User: What surface does this minibinder cover on its target, a GntR family transcriptional regulator?

Target: MSEMNVQPVARRPHLAEHIARSLSDEIASGRLRPGDRLPTEQFLSQNFGVSRNVVREGIATLRAQGLIQSRQGVGVFVSAAPQSEEPSTQRKPTSLLDGDNTIRNMFEVRAVLESQAAALAATHMTAHKLKMIQAAVLRMQYEGEPTLDTVNADLDFHRAVAAASGNDYLETMIRTVLEPMRALITMNFARRGPVFSNIPHAARGEHEELVQALTDRNAAAARQIMGQHIVIAASRFGYDIAFF

Starting binder: SEEVEREFERLKRRFREVIADLYRAKKRGEPLRPYQREMGDIHDEIIRLSKANGLLNRNIGADVRRVNAILAQ

In silico complex, binder last:
């Protein structure tokens, strides 16, 4: 690999998130186990073809999510288990493992923001945006038992819809909620696998209905379908929420 | 609607019965997949019935969280 093997980089706000997701996947798959040392920043920079600063941002994300921890002078390691900070230590604003209300509140915020993003996406739909969303649906692989790829594809679908909204602040707010959700799902999958051993049959219909509403540029339908989809997703996680 | 409410209650009761079976199978070290499959099928039926009747939050969340707790043990 030469020094010119990195792609010409339009630095995008998502590169560090891609690094964090890739490392999360290694943790969730078990290829990186609790207590394992992460590869060095230099190794990661070389393998991902990005600057070391981008790698550091990705690692900072994982640390903030509690998936890894640093040991001074020793290295960076996969966390043994999620845990609270010391009693007198200030808590982070969002904690994925603090209980029912935090997770429920995340789904409720998602329903509000993502339903509006779907409506805007329908209103501003282009052939390119539609292809991006359809590609995410194709990656879902609705057959067989749920895997981490199934979960990641679902979250990528939601990110694609947010990106299609044409409102960068809305997309940023949605991404802020989806990142902790990805970390939570990754940790739960690593600990116990899926709750159900089949992919919910209805999920395919939900995604197809949304794609059709977007194709038809039907903002009201897109809003309603996305909101209902998030209510159903919350139910699969054990949370009963409402969408108005 | 009375019929729909009866069917919801039947499905929720059946789901809870499978949870009890899952717990016992876990304690005995028996395979859990058949119970996870049955719970998934029941959840799909609940969702289908809920969508058809405009009633998508039907108070099964606590039961799903109980399944999560059993699996995490």
């Amino acid at each position: 690999m030469s020094e010119m093997n990195v792609q010409p980089v339009a630095r995008r706000p998502h590169l560090a998130e891609h690094i964090a997701r890739s490392l999360s996947d290694e943790i969730a798959s078990g290829r990186l186990r609790p207590g394992d040392r992460l590869p060095t920043e230099q190794f990661l920079s070389q393998n991902f073809g990005v600057s070391r600063n981008v790698v550091r941002e990705g690692i900072a994300t994982l640390r903030a999510q509690g998936l890894i921890q640093s040991r001074q002078g020793v290295g960076v390691f996969v966390s043994a288990a999620p845990q609270s900070e010391e009693p007198s230590t200030q808590r982070k604003p969002t904690s994925l493992l603090d209980g029912d209300n935090t997770i429920r509140n995340m789904f409720e915020v998602r329903a509000v923001l993502e339903s509006q993003a779907a409506a805007l996406a329908a209103t501003h739909m282009t052939a390119h945006k539609l292809k991006m969303i359809q590609a995410a649906v194709l990656r879902m692989q609705y057959e067989g038992e749920p895997t981490l790829d199934t979960v990641n594809a679902d979250l990528d679908f939601h990110r694609a819809v947010a990106a299609a909204s044409g409102n960068d602040y809305l997309e940023t707010m949605i991404r802020t909620v989806l990142e902790p959700m990805r970390a939570l799902i990754t940790m739960n999958f690593a600990r116990r696998g899926p709750v159900f051993s089949n992919i919910p049959h209805a999920a395919r219909g939900e995604h197809e209905e949304l794609v059709q509403a977007l194709t038809d540029r039907n903002a009201a339908a897109a809003r309603q379908i996305m909101g209902q989809h998030i209510v159903i997703a919350a139910s699969r996680f054990g949370y009963d929420i409402a969408f108005f | 609607s009375e019929e729909v409410e009866r069917e919801f209650e039947r499905l929720k009761r059946r789901f809870r019965e499978v949870i009890a079976d899952l717990y016992r199978a876990k304690k005995r070290g028996e395979p859990l997949r058949p119970y996870q499959r049955e719970m998934g099928d029941i959840h799909d039926e609940i969702i289908r019935l809920s969508k058809a009747n405009g009633l998508l939050n039907r108070n099964i969340g606590a039961d799903v969280r109980r399944v999560n707790a059993i699996l995490a043990q």

Expert: It covers the target's Arg192 and the loop that follows, the helix carrying Ile232 and Ser235, and the loop at Gly238 to Asp240, mainly using its own second and third helices. The binder ends at residue 73, so higher numbers always belong to the target. All structures and binding effects here come from computation, not measurement.

User: With the starting binder as the reference, how does p.Met39Tyr/p.Leu71Phe change affinity?

Expert: It is predicted to lower it, so the reference stays. In helix 2, Tyr39 lies against target Phe196 as methionine does. In helix 3, Phe71 keeps Arg192 but trades Val195 for Phe196. The binder shifts, losing Phe15's contact with Phe196 and Gln36's hydrogen bonds to the Pro194 and Val195 backbone. The added rings may crowd this loop.

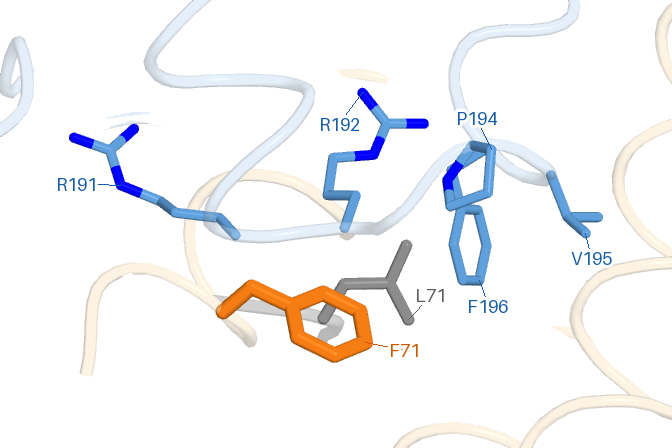
The p.Leu71Phe swap, with the old side chain gray, the new one orange, and target residues including Arg192, Val195 and Phe196 blue. Each close-up shows one of several predicted models, with close polar atoms joined by dashes; only those that persist from model to model count as bonds in the text.

User: Is binding preserved in the p.Ala72Asp mutant?

Expert: Preserved and improved, by prediction. Ala72, at the end of helix 3, only grazes target Arg191 and Arg192. Aspartate rests against Arg192 and forms a salt bridge with it, so complementary charge likely explains the gain. This mutant becomes the reference.

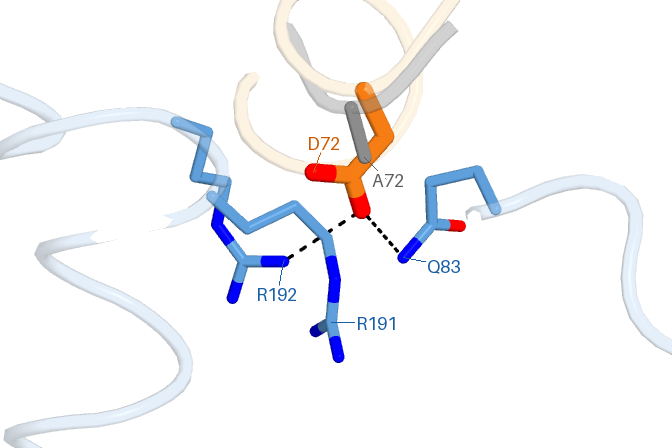
The p.Ala72Asp swap with target Gln83, Arg191 and Arg192.

User: Does p.Phe15Leu/p.Lys51Glu/p.Leu56Tyr make this a weaker binder?

Expert: Yes, far weaker in the prediction, and the swaps are dropped. In the reference, Phe15 meets target Phe196, Lys51 pairs with Glu209, and loop residue Leu56 lies on Gln228 and Ile232. The mutant cannot be placed reliably. Repulsion between Glu51 and Glu209 is plausible, but either of the other swaps could also disturb the fit.

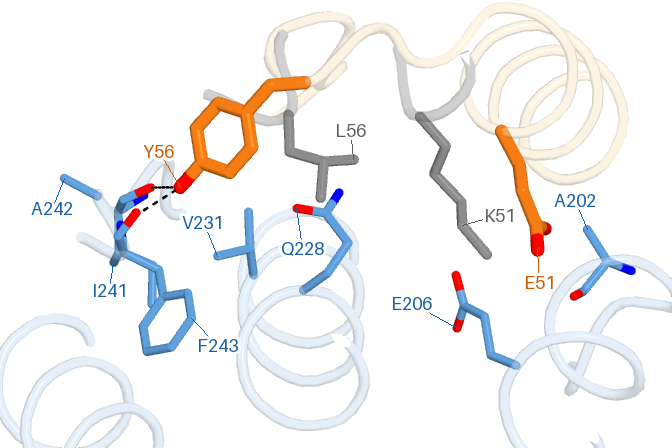
The p.Lys51Glu/p.Leu56Tyr swaps with target residues including Glu206, Gln228 and Val231.

User: What does p.Arg37Ile/p.Gly61Ala/p.Arg65Tyr do to affinity?

Expert: Computed affinity falls steeply, leaving the reference in place. Before the swaps, the backbones of Arg37 and Gly61 hydrogen-bond to target Ser197 and Asp240, respectively. Arg65, though near the like-charged Arg104, pairs with Asp100, bonds to the Gly238 backbone and lies against Gly238 and Tyr239. Losing that network could be costly, but no trustworthy pose emerges to show it.

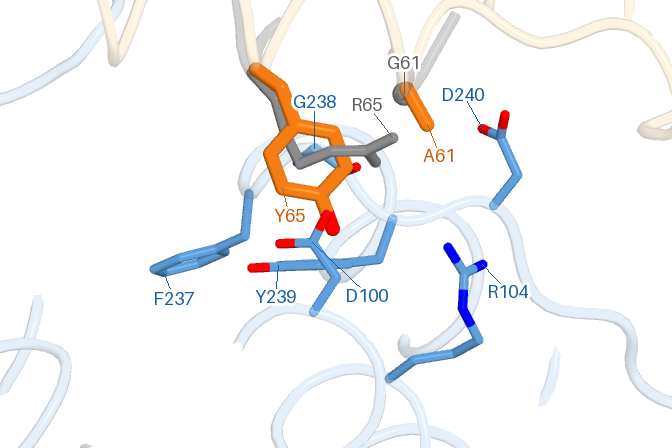
The p.Gly61Ala/p.Arg65Tyr swaps laid onto the earlier pose, with target Asp100, Arg104 and Phe237 to Asp240.

User: Does binding hold up with p.Val64Leu/p.Leu71Ile?

Expert: No, it is predicted to drop sharply, so neither is kept. Val64 touches target Val195 and Gly238, whereas Leu64 retains only Gly238. Ile71 meets Arg192 as leucine does. Elsewhere, Gln36 loses Phe196, Arg65 loses Tyr239 and Val67 loses Val195. Both swaps preserve hydrophobicity, which suggests that shape matters on this face of helix 3.

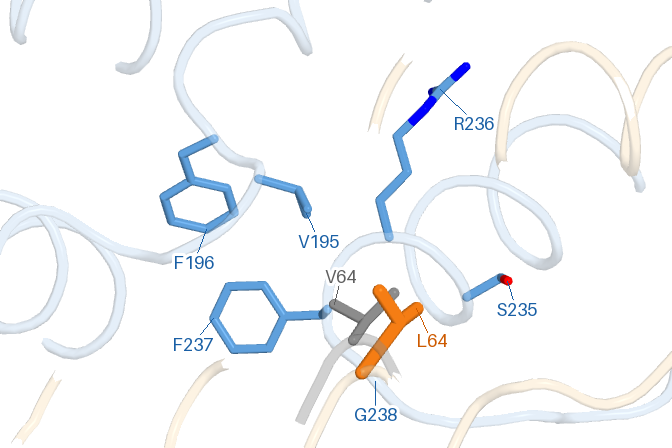
The p.Val64Leu swap with target residues including Val195, Phe196 and Gly238.

User: Is the p.Arg33Thr/p.Ile60Tyr/p.Arg65Tyr mutant a weaker binder?

Expert: Yes, it is modelled as weaker, and the reference stands. Position 33 exchanges a salt bridge with target Glu145 for a backbone hydrogen bond to Ser197. Tyr60 settles on Ser235 and bonds through its backbone to Asp240, both of which isoleucine only skims. Tyr65 hydrogen-bonds to Asp100 but gives up the salt bridge and the Gly238 and Tyr239 contacts. The lost charge pairs may outweigh the gains.

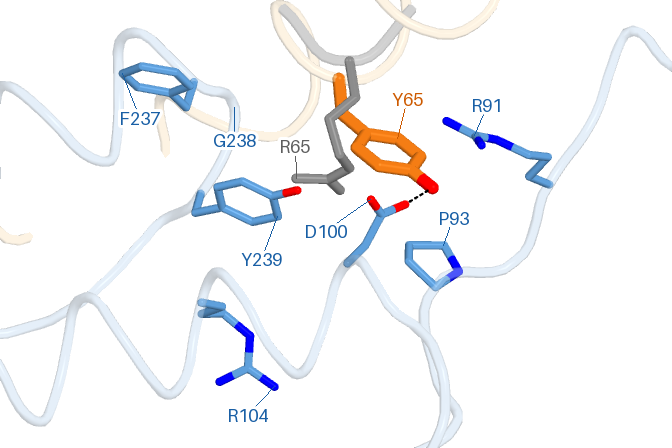
The p.Arg65Tyr swap with target residues including Asp100, Arg104, Gly238 and Tyr239.

User: How does p.Gln36Val/p.Arg65Tyr/p.Val67Ser change affinity?

Expert: It is expected to lower it greatly, so the swaps are set aside. The mutant's placement is too uncertain to assign contacts. Valine cannot supply Gln36's side-chain hydrogen bond to the target's Pro194 backbone, serine offers Val195 less nonpolar surface than Val67, and tyrosine lacks Arg65's charge. Each mutant containing Tyr65 fares worse, although none isolates it.

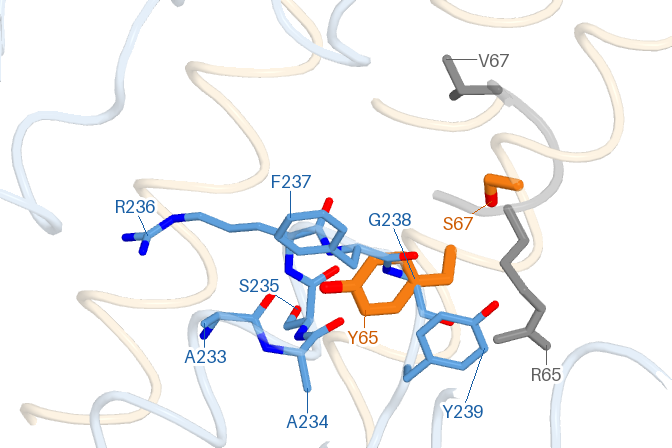
The p.Arg65Tyr/p.Val67Ser swaps laid onto the earlier pose, with target Ala233 to Tyr239.

User: Is binding preserved with p.Asp44Asn?

Expert: No, predicted binding is reduced, and the reference is unchanged. Asp44 in helix 2 just brushes target Ala202, and neutral asparagine brushes Ala202 and Arg236. Farther away, Gln36 loses Phe196, Arg37 loses its bond to Ser197, and Val67 loses Val195. The faint local contacts do not explain those losses.

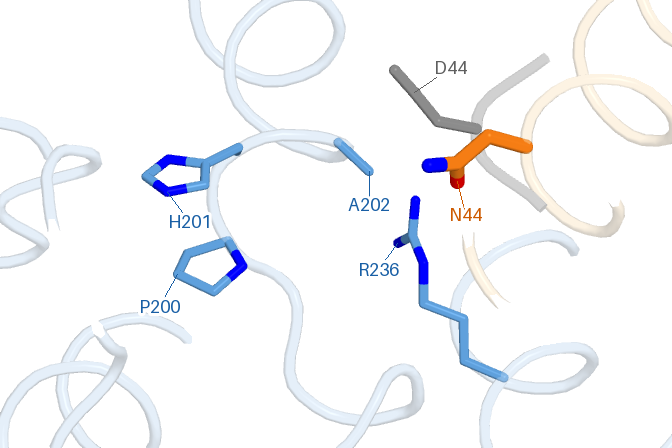
The p.Asp44Asn swap with target Pro200, His201, Ala202 and Arg236.

User: Does p.Phe8Leu/p.Ala20Asp/p.Asn59Leu weaken the binder?

Expert: No, it is predicted to strengthen it, and all three swaps enter the reference. Positions 8 and 20 in helix 1 have no lasting target contact before or after. In the loop, Asn59 hardly reaches target Ser235 and Asp240, while leucine sits against Ser235. That packing may help, but its effect cannot be separated from the helix 1 changes.

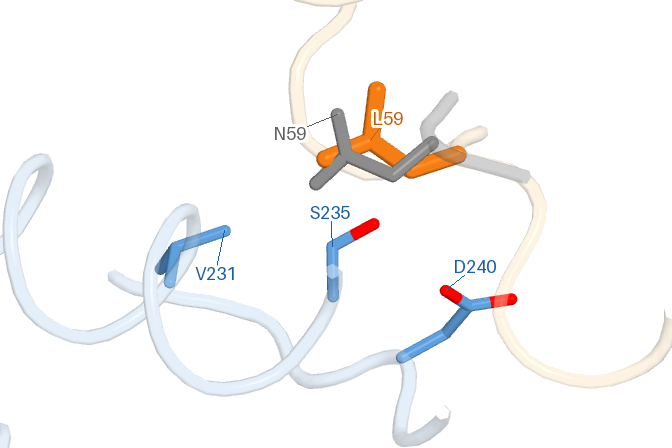
The p.Asn59Leu swap with target Val231, Ser235 and Asp240.

User: How does affinity respond to p.Leu56Phe?

Expert: Modelled affinity falls, so leucine stays. Phenylalanine keeps this loop position's contacts with target Gln228 and Ile232 and adds Val231, but the binder's Asn68 loses its hydrogen bond to Arg192. The larger ring may alter how the binder sits, so touching more residues need not mean fitting better.

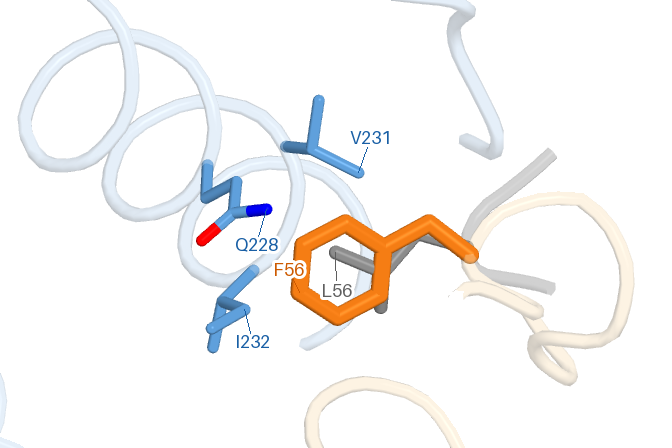
The p.Leu56Phe swap with target Gln228, Val231 and Ile232.

User: Does the p.Ile47Met mutant maintain binding?

Expert: No, computed binding is reduced, and isoleucine remains. Ile47 in helix 2 rests on target Ile232. The longer methionine also reaches Ser235, while the binder's Leu59 loses its contact there. The two side chains may be competing for the same space.

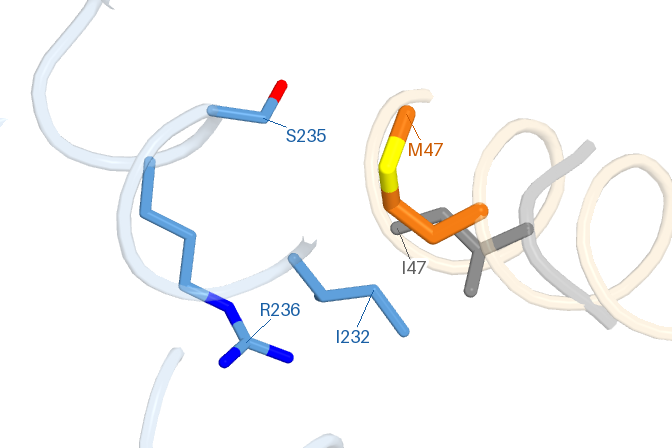
The p.Ile47Met swap with target Ile232, Ser235 and Arg236.

User: Does p.Arg33Leu/p.Val67Pro/p.Asn68Asp make binding weaker?

Expert: Yes, much weaker by prediction, so none carries forward. In the reference, Arg33 pairs with target Glu145 and touches Val195, Val67 grazes Phe196, and Asn68 hydrogen-bonds to Arg192. The mutant has no dependable pose. Aspartate could in principle suit Arg192, but leucine removes a salt bridge and proline may distort helix 3.

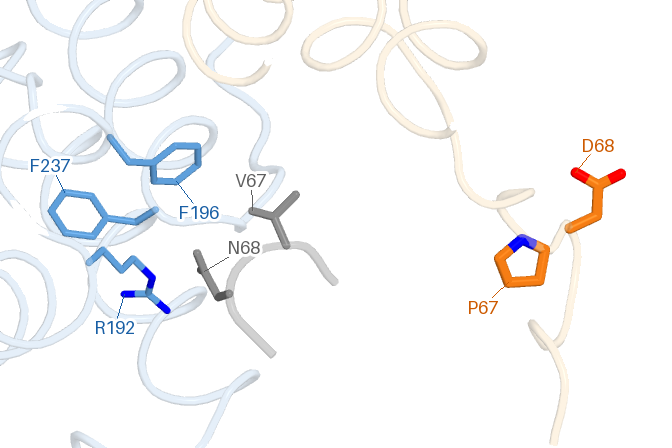
The p.Val67Pro/p.Asn68Asp swaps laid onto the earlier pose, with target Arg192, Phe196 and Phe237.

User: What is the effect of p.Leu71Lys on affinity?

Expert: A large predicted loss, so the reference holds. Leu71 lies against target Arg192, and with lysine the binder's position becomes uncertain. A likely reason is that a nonpolar contact gives way to a positive charge beside the target's arginine.

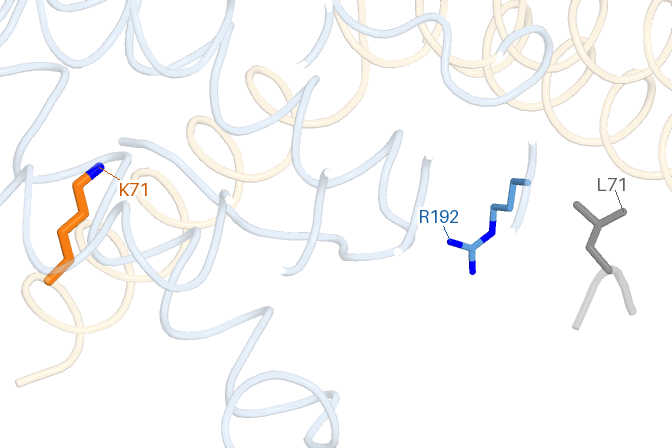
The p.Leu71Lys swap laid onto the earlier pose, with target Arg192.

User: Is binding preserved in the p.Asp44Asn/p.Ser50Ala mutant?

Expert: It is predicted to improve, making this the reference. Position 44 goes from skimming target Ala202 and Arg236 to skimming Asn198 and Arg236. Neither residue at 50 steadily touches the target, and Asn68 loses its bond to Arg192, so contacts do not explain the gain. Alanine may stabilize helix 2, but it is never tested alone, and Asn44's earlier setback comes against a different reference.

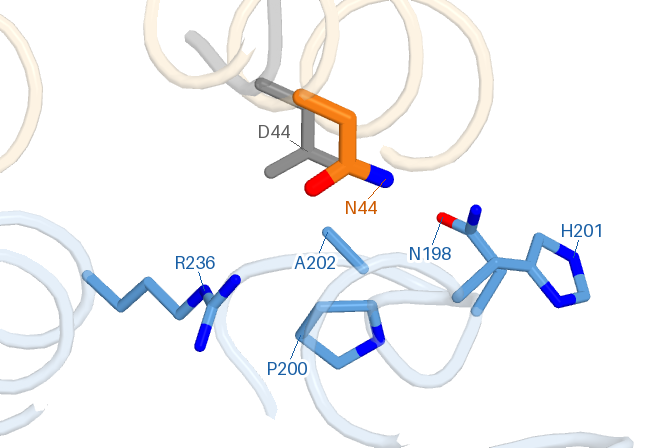
The p.Asp44Asn swap with target residues including Asn198, Ala202 and Arg236.

User: Is the binder weaker with p.Gln36Leu/p.Asp72Thr?

Expert: Yes, it is computed to be far weaker, and both are discarded. Leucine forfeits Gln36's hydrogen bonds to the target's Pro194 and Val195 backbone, only brushing Thr186, Met187 and Ala190. Threonine gives up Asp72's salt bridges with Arg191 and Arg192 and meets Arg182 instead. The binder shifts, losing Arg33's packing against Glu145 and Asp41's bond to Asn198. Either original residue, or both, may hold it in register.

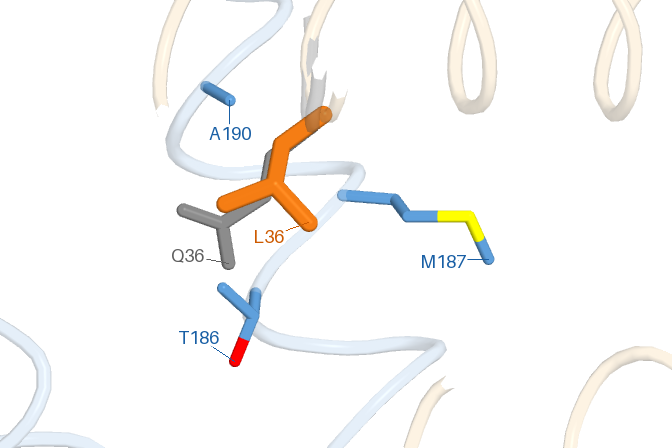
The p.Gln36Leu swap, with the old binder laid onto the new pose, and target Thr186, Met187 and Ala190.

User: Which design is best overall?

Expert: The one carrying p.Phe8Leu/p.Ala20Asp/p.Asp44Asn/p.Ser50Ala/p.Asn59Leu/p.Ala72Asp. It is predicted to bind far better than the start, with a confidently modelled interface.

Its sequence: SEEVERELERLKRRFREVIDDLYRAKKRGEPLRPYQREMGDIHNEIIRLAKANGLLNRLIGADVRRVNAILDQ

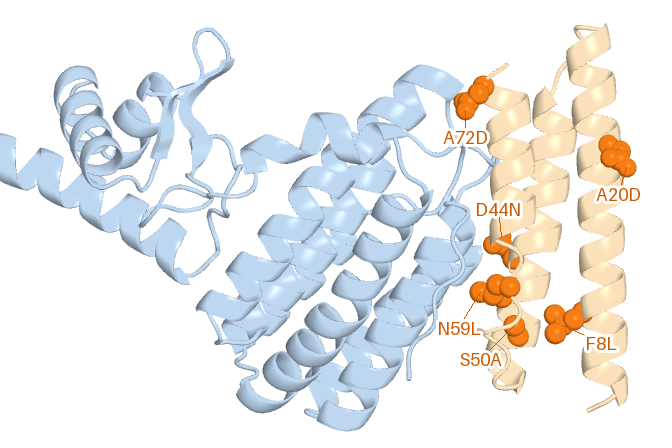
The whole final complex, with the target pale blue, the binder pale orange, and side chains that differ from the start as orange spheres.

User: What does this target want from a binder?

Expert: The predictions favor closely fitted nonpolar side chains: Phe15, Met39 and Val64 around target Phe196, Val67 and Leu71 on Val195, Ile47 and Leu56 on Ile232, and Leu59 on Ser235.

They also favor complementary charge, most clearly Asp72 beside target Arg191 and Arg192, while retaining Arg33 opposite Glu145 and Lys51 opposite Glu209. Hydrogen bonds run from Gln36 to the Pro194 and Val195 backbone, Asp41 to Asn198, His43 to Ser235, Gly61's backbone to Asp240, and Arg65 to the Gly238 backbone, though none is tested alone.

They disfavor lysine at 71, phenylalanine at 56 and methionine at 47. With less certainty, since those swaps come in groups, they also argue against replacing Gln36 or Arg65, reshaping the side chains at 64 and 71, or putting proline in helix 3.